# Fitting a nanobody to ribosomal protein eS7

A valine sits at the start of a helix in eS7, a small ribosomal subunit protein from Spodoptera frugiperda, offering a nonpolar side chain beside an acidic stretch of loop. That helix and the N-terminal loop before it form most of the site studied here.

Target sequence: MSTKIIKASAAEPDVFETSISQALVELETNSDLKAQLRELYITKAKEIELHNKKSIIIYVPMPKLKAFQKIQIRLVRELEKKFSGKHVVFIGDRKILPKPSHKTRVANKQKRPRSRTLTSVYDAILEDLVFPAEIVGKRIRIKLDGSQLIKVHLDKNQQTTIEHKVDTFQSVYKKLTGREVTFEFPEPYL

Starting nanobody (VHH) sequence: QWQLVESGGGLVQAGGSLRLSCTASGFTEKPIIMGWYRQTAGNEREWVALINKKGETAYADSVKGRFTISRDNAKNTVYLQMNSLKPEDTAVYYCTALVRPPGSPPLYLYWGQGTPVTVSS

Co-folded model of the target and the binder:
Amino acid sequence: MSTKIIKASAAEPDVFETSISQALVELETNSDLKAQLRELYITKAKEIELHNKKSIIIYVPMPKLKAFQKIQIRLVRELEKKFSGKHVVFIGDRKILPKPSHKTRVANKQKRPRSRTLTSVYDAILEDLVFPAEIVGKRIRIKLDGSQLIKVHLDKNQQTTIEHKVDTFQSVYKKLTGREVTFEFPEPYL
Amino acid sequence: QWQLVESGGGLVQAGGSLRLSCTASGFTEKPIIMGWYRQTAGNEREWVALINKKGETAYADSVKGRFTISRDNAKNTVYLQMNSLKPEDTAVYYCTALVRPPGSPPLYLYWGQGTPVTVSS
């Protein structure tokens, strides 16, 4: 395979997505990650800018997510060198199935998997964003205007690894889901 | 059969300019993206610049601001204007085309033969 990006059916990658794919091809060819990258590919890449900070969102196929995570810290370091001044995040590419309605009840006779609900996908995006940190708790507050603020508690053991990116995580999550999130590293009780 | 034919390589002084061109012919599907890669001494191969059908571009950080890629759809040709050249830009430059072959789900990156560029100090 001559690229590291595979789009659905007739979809064509854009120039930015192709630049990310080619950076991965360069890493496979020119680094000791050859074996780990051999069968990996991405499905989409986006660049976003919020608060004068640029971030790269890389979408990976769900069957490959664990394999990407095994080398993700190394991949992020290498990609951030190639795309200087931008934070890189990896997210599993997930489909959200619509909620059944009265009009679609017959068409949706089979239950949709829990993994395809809006809530489950948004929770999974959050877990992917903060990797290698783990979410140890969440608190959801409803503001007076009806909007949600999510306070996410992260494993303190990973604080030094990811704390410099929490603003990026907040911006990306807001862009992808429309929800506000903040992050804390609480002290363990025991 | 398909061809990617590069031209414009050569020897140039540091600070100088060169313009590379590449003409694509014989592809059954129009290339989605065309661009340039380079291979420096020591077998590093790296992307340089990409352009799509609509004229949108992307550049490697090492050449941004110095190199400009453009496309002439009437001639099916892409150009790389290389300004402010440095000795580090010395490489073999390859024209590339990203194509989905007919009846094939994968995209393939096709390569020209390469044109050498040497930047002397």

Every structure and effect described here is computed by a predictive model, not measured. Numbering runs sequentially along each chain. Substitutions are always in the binder, target residues are identified as such, and "the template" means the best design so far.

## Around the target helix

Trial 1 makes I32->R/L50->T/L109->H. In the starting design, I32 in CDR1 rests against target E12, L50 in CDR2 against target T18 and S19, and L109 in CDR3 against target Q22. Do these substitutions do anything to binding?

Yes, they are predicted to weaken it. The variant cannot be placed reliably on the target, so no contacts explain the loss. Making three nonpolar contact residues polar is a plausible cause, but none can be blamed individually.

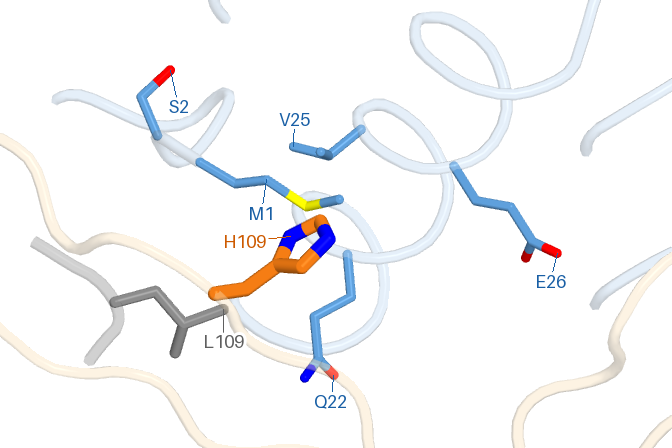
L109->H near target M1, Q22 and E26, with the old side chain gray, the new one orange and target residues blue. Only one of the repeated predictions is pictured each time, with dashes for its possible hydrogen bonds; the text goes by what most predictions agree on, which may be fewer bonds.

Trial 2 makes E56->I in CDR2, where the glutamate only grazes target V15. What does this do to affinity?

It leaves predicted affinity about where it was. Isoleucine also just brushes the valine, probably too lightly to bury much nonpolar surface.

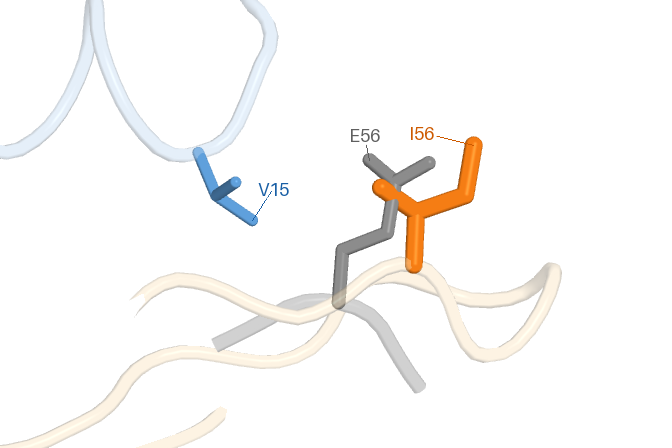
E56->I beside target V15.

Trial 3 makes K30->P at a CDR1 position with no lasting target contact. Does this variant bind better or worse than the template?

Neither: the two are predicted to be comparable. Proline also makes no steady contact, and new hydrogen bonds elsewhere, including one from binder E44 to target N30, bring no evident benefit.

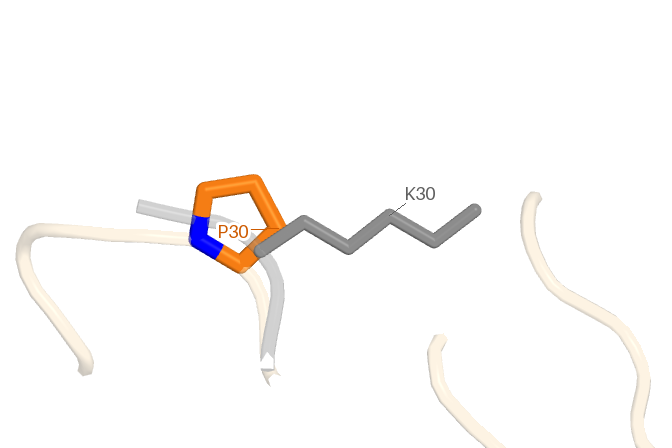
K30->P, with no target residue near enough to be drawn.

Trial 4 makes L50->Y, replacing the leucine that lies against target T18 and S19. How would you sum up the consequence for binding?

A large predicted improvement, and this variant becomes the template. Tyrosine keeps both contacts and also reaches target V15, while binder D61 gains a salt bridge to target K86. Extending coverage of the helix to its exposed valine probably supplies the benefit.

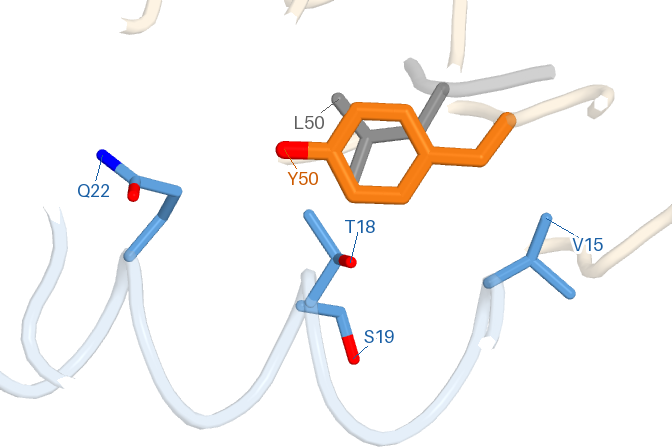
L50->Y with target V15, T18, S19 and Q22.

Trial 5 makes A58->L in CDR2, where alanine touches target V15. Is this positive, negative or null for affinity?

Positive, by prediction, and L58 is carried forward. Leucine contacts both V15 and F16 of the target. The longer side chain likely buries more of this hydrophobic patch, outweighing losses elsewhere that include the salt bridge from binder D61.

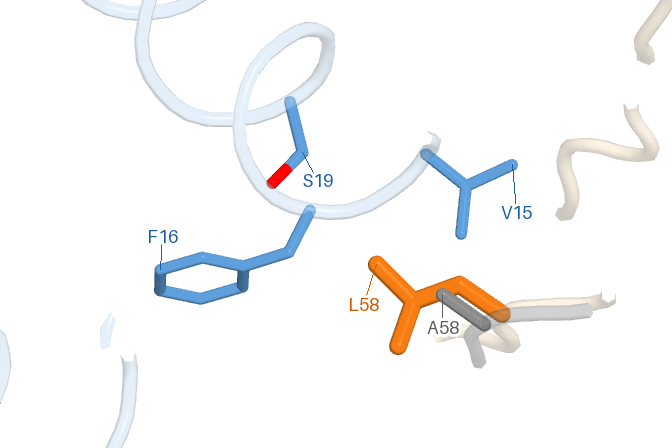
A58->L with target V15, F16 and S19.

## CDR3 and the target's N-terminal loop

Trial 6 makes N52->D/P106->L/L107->F. N52 in CDR2 touches target V15. In CDR3, P106 skims target S2, while L107 lies against target P13 and hydrogen-bonds through its backbone to target T3. Should the combination enhance or reduce affinity?

It is expected to enhance it slightly, and all three substitutions join the template. D52 still touches target V15, L106 meets target I6, and F107 adds target I5, I6 and K7 to the leucine's contacts. Broader nonpolar contact with the loop may explain the gain, though this trial cannot divide the credit.

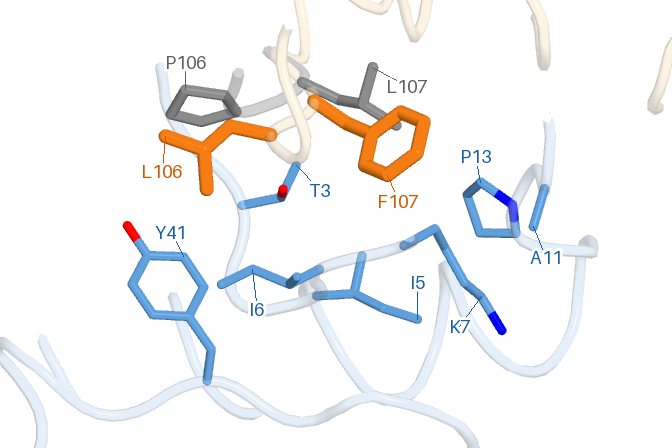
P106->L/L107->F with target T3, I5, I6, K7 and P13.

Trial 7 makes Y108->L, removing a CDR3 ring that leans on target S2. Does binding change at all?

Not really, the predicted effect is neutral. Leucine only brushes target M1, S2 and T3, and binder F107 loses a backbone hydrogen bond to target T3. The tyrosine ring seems to contribute little.

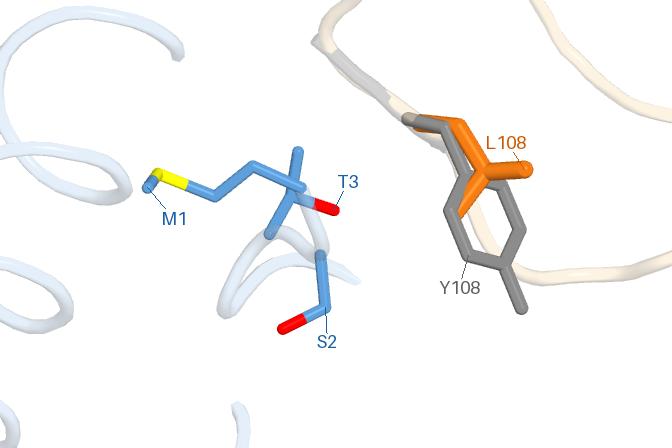
Y108->L with target M1, S2 and T3.

## Where the loop meets the helix

Trial 8 makes E56->I on the current template, where the glutamate still sits at the fringe of target V15. What happens to affinity in this setting?

Computed affinity hardly moves. Isoleucine again makes only glancing contact, which suggests that a hydrophobic side chain gains little from merely being near a hydrophobic patch.

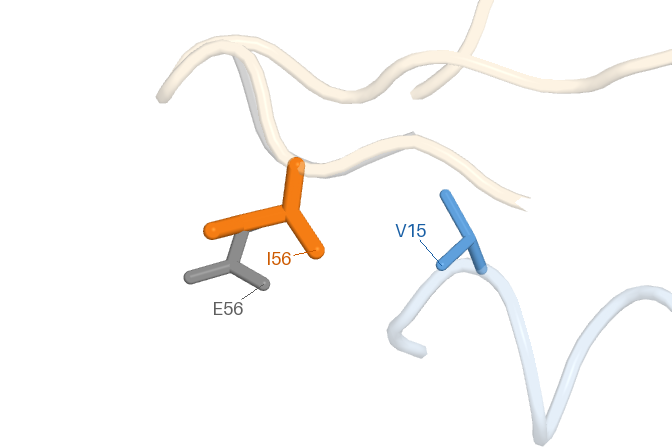
E56->I near target V15.

Trial 9 makes I32->N in CDR1, replacing the isoleucine that presses against target E12. Is the variant a better or worse binder than the template?

Worse, according to the prediction. Asparagine keeps that contact and adds a hydrogen bond to the backbone of target P13, but binder F107 loses target I5 and binder D61 loses its hydrogen bond to target S84. The new bond may not repay the cost of stripping water from an amide and giving up nonpolar surface.

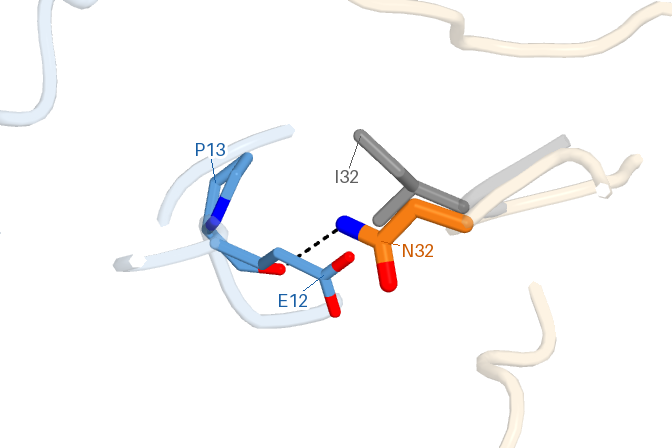
I32->N with target E12 and P13.

Trial 10 makes D52->F in CDR2, where aspartate touches target V15. What is the consequence for binding?

Negligible, as modelled. Phenylalanine spreads over target D14, V15 and T18, but the binder shifts and its I33 loses those same residues. The ring appears to take over a neighbor's contacts for no net gain.

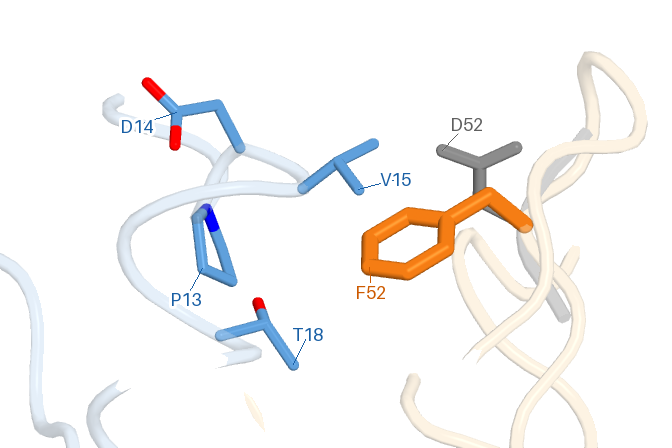
D52->F with target P13, D14, V15 and T18, the old binder overlaid on the new pose.

Trial 11 makes I33->V/L98->A/L109->F. I33 in CDR1 contacts target D14, V15 and T18, and L98 in CDR3 grazes target T3, P13 and T18. L109 touches target Q22 and pairs its backbone with that of target M1. Would you rate the set positive, negative or null?

Most likely null for predicted affinity. V33 keeps only target T18, A98 has no stable contact, and F109 preserves the leucine's interactions. Gains elsewhere, such as binder I32 reaching target P13, may offset the trimming.

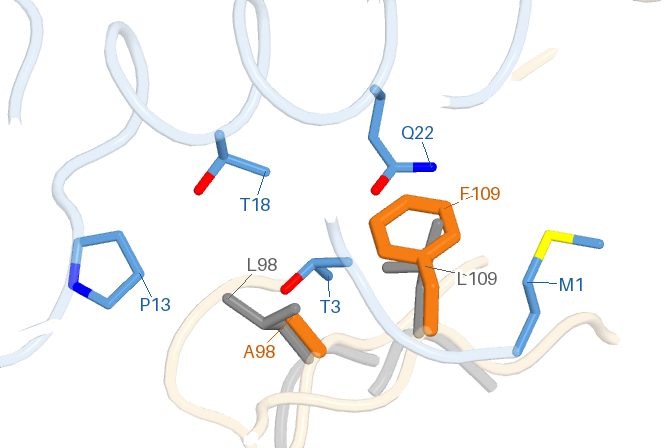
L98->A/L109->F with target M1, T3, P13, T18 and Q22.

## Across the CDR2 and CDR3 surfaces

Trial 12 makes D52->I/L106->V/F107->Y. D52 touches target V15, L106 touches target I6, and F107 nestles among target I5, I6, K7 and P13. Do you expect enhanced or reduced affinity?

It is expected to be greatly reduced. I52 scarcely reaches target V15, while V106 retains target I6. Y107 keeps its backbone bonds but lies against target E12 and P13, leaving the other loop residues, and binder K53 loses its salt bridge to target E12. The added hydroxyl may suit the phenylalanine's niche poorly, although the other substitutions could share the blame.

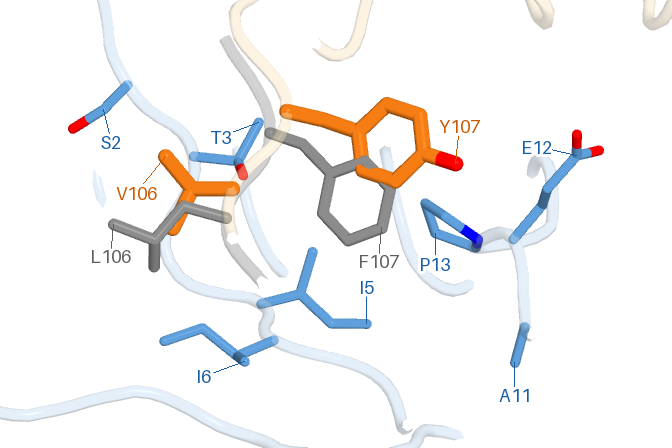
L106->V/F107->Y with target T3, I5, I6, E12 and P13.

Trial 13 makes I32->K/Y50->L/L109->M. I32 contacts target E12, Y50 covers target V15, T18 and S19, and L109 meets target M1 and Q22. Is there any effect on binding?

Very little is predicted. All three positions keep their contacts, and K32 adds a salt bridge to target E12, its long carbon chain perhaps standing in for isoleucine. Unlike in the starting design, L50 now reaches target V15, which may explain why losing tyrosine is tolerated. Compensation among the substitutions is also possible.

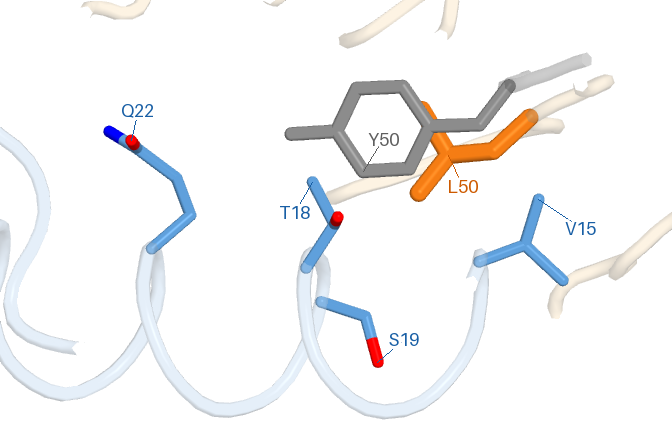
Y50->L with target V15, T18, S19 and Q22.

Trial 14 makes P105->D in CDR3, where proline shares a backbone hydrogen bond with target K7. What does this do to affinity?

It leaves modelled affinity essentially alone. Aspartate keeps the bond and adds contact with target I6 and K7, but forms no salt bridge. The backbone probably matters more here than the side chain.

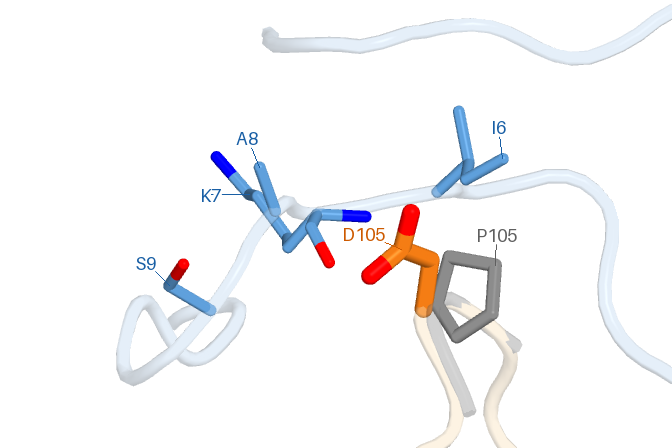
P105->D with target I6, K7, A8 and S9.

Trial 15 makes Y50->L/E56->D/Y108->L. Y50 spans target V15, T18 and S19, E56 skims target V15, and Y108 leans on target S2. Does this variant bind better or worse than the template?

They are predicted to be comparable. L50 again reaches all three helix residues, D56 stays peripheral, and L108 touches target M1. Together with trial 13, this suggests that leucine can cover the helix in this template, perhaps because the substitutions adopted since trial 4 alter how the binder sits.

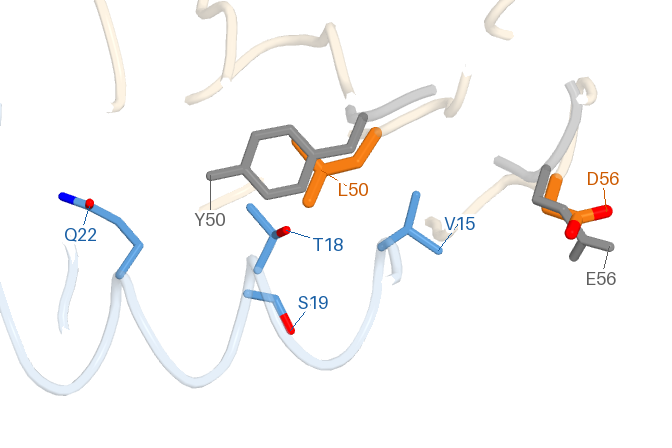
Y50->L/E56->D with target V15, T18, S19 and Q22.

Trial 16 makes F107->L, replacing the ring that contacts target I5, I6, K7 and P13. Is this positive, negative or null for affinity?

Negative, the prediction indicates. Leucine touches target T3 and P13 and keeps a backbone hydrogen bond, but no longer reaches target I5, I6 or K7. This single reversal supports a contribution from phenylalanine itself, probably because its broad ring spans more of the loop.

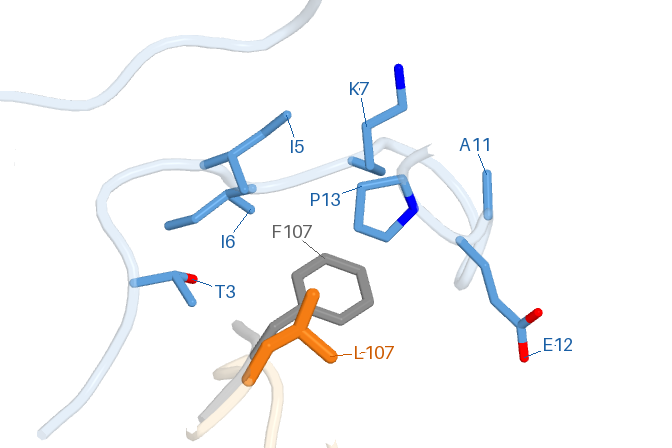
F107->L with target T3, I5, I6, K7 and P13.

## The whole interface

The best design is the template from trial 6, carrying L50->Y/N52->D/A58->L/P106->L/L107->F. It is predicted to bind far better than the starting nanobody.

Final sequence: QWQLVESGGGLVQAGGSLRLSCTASGFTEKPIIMGWYRQTAGNEREWVAYIDKKGETLYADSVKGRFTISRDNAKNTVYLQMNSLKPEDTAVYYCTALVRPPGSPLFYLYWGQGTPVTVSS

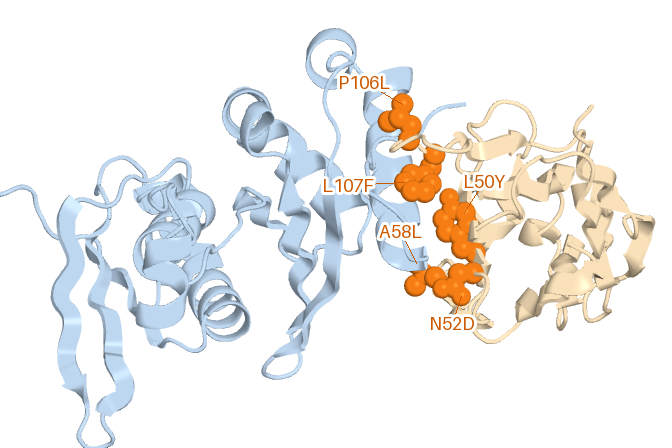
The final complex, with the target pale blue, the binder pale orange and side chains that differ from the start as orange spheres.

On the helix, the predictions favor nonpolar coverage of target V15 and its neighbors. Leucine at binder position 58 extends that coverage to target F16. Binder position 50 does best when it spans target V15, T18 and S19, as tyrosine does and as leucine can in the later template.

Along the loop, they favor phenylalanine at binder position 107, within a CDR3 whose backbone hydrogen-bonds to target M1, T3 and K7. Beside target E12, they prefer isoleucine to asparagine at binder position 32, with lysine tolerated in one combination. Binder positions 30, 56, 105 and 108 accept the substitutions tried without benefit.

The predictions argue against making binder positions 32, 50 and 109 polar together, shrinking F107 to leucine, or combining D52->I/L106->V/F107->Y. Added bulk appears to pay when it extends coverage of the target's nonpolar surface, and to offer little when it only displaces a neighbor.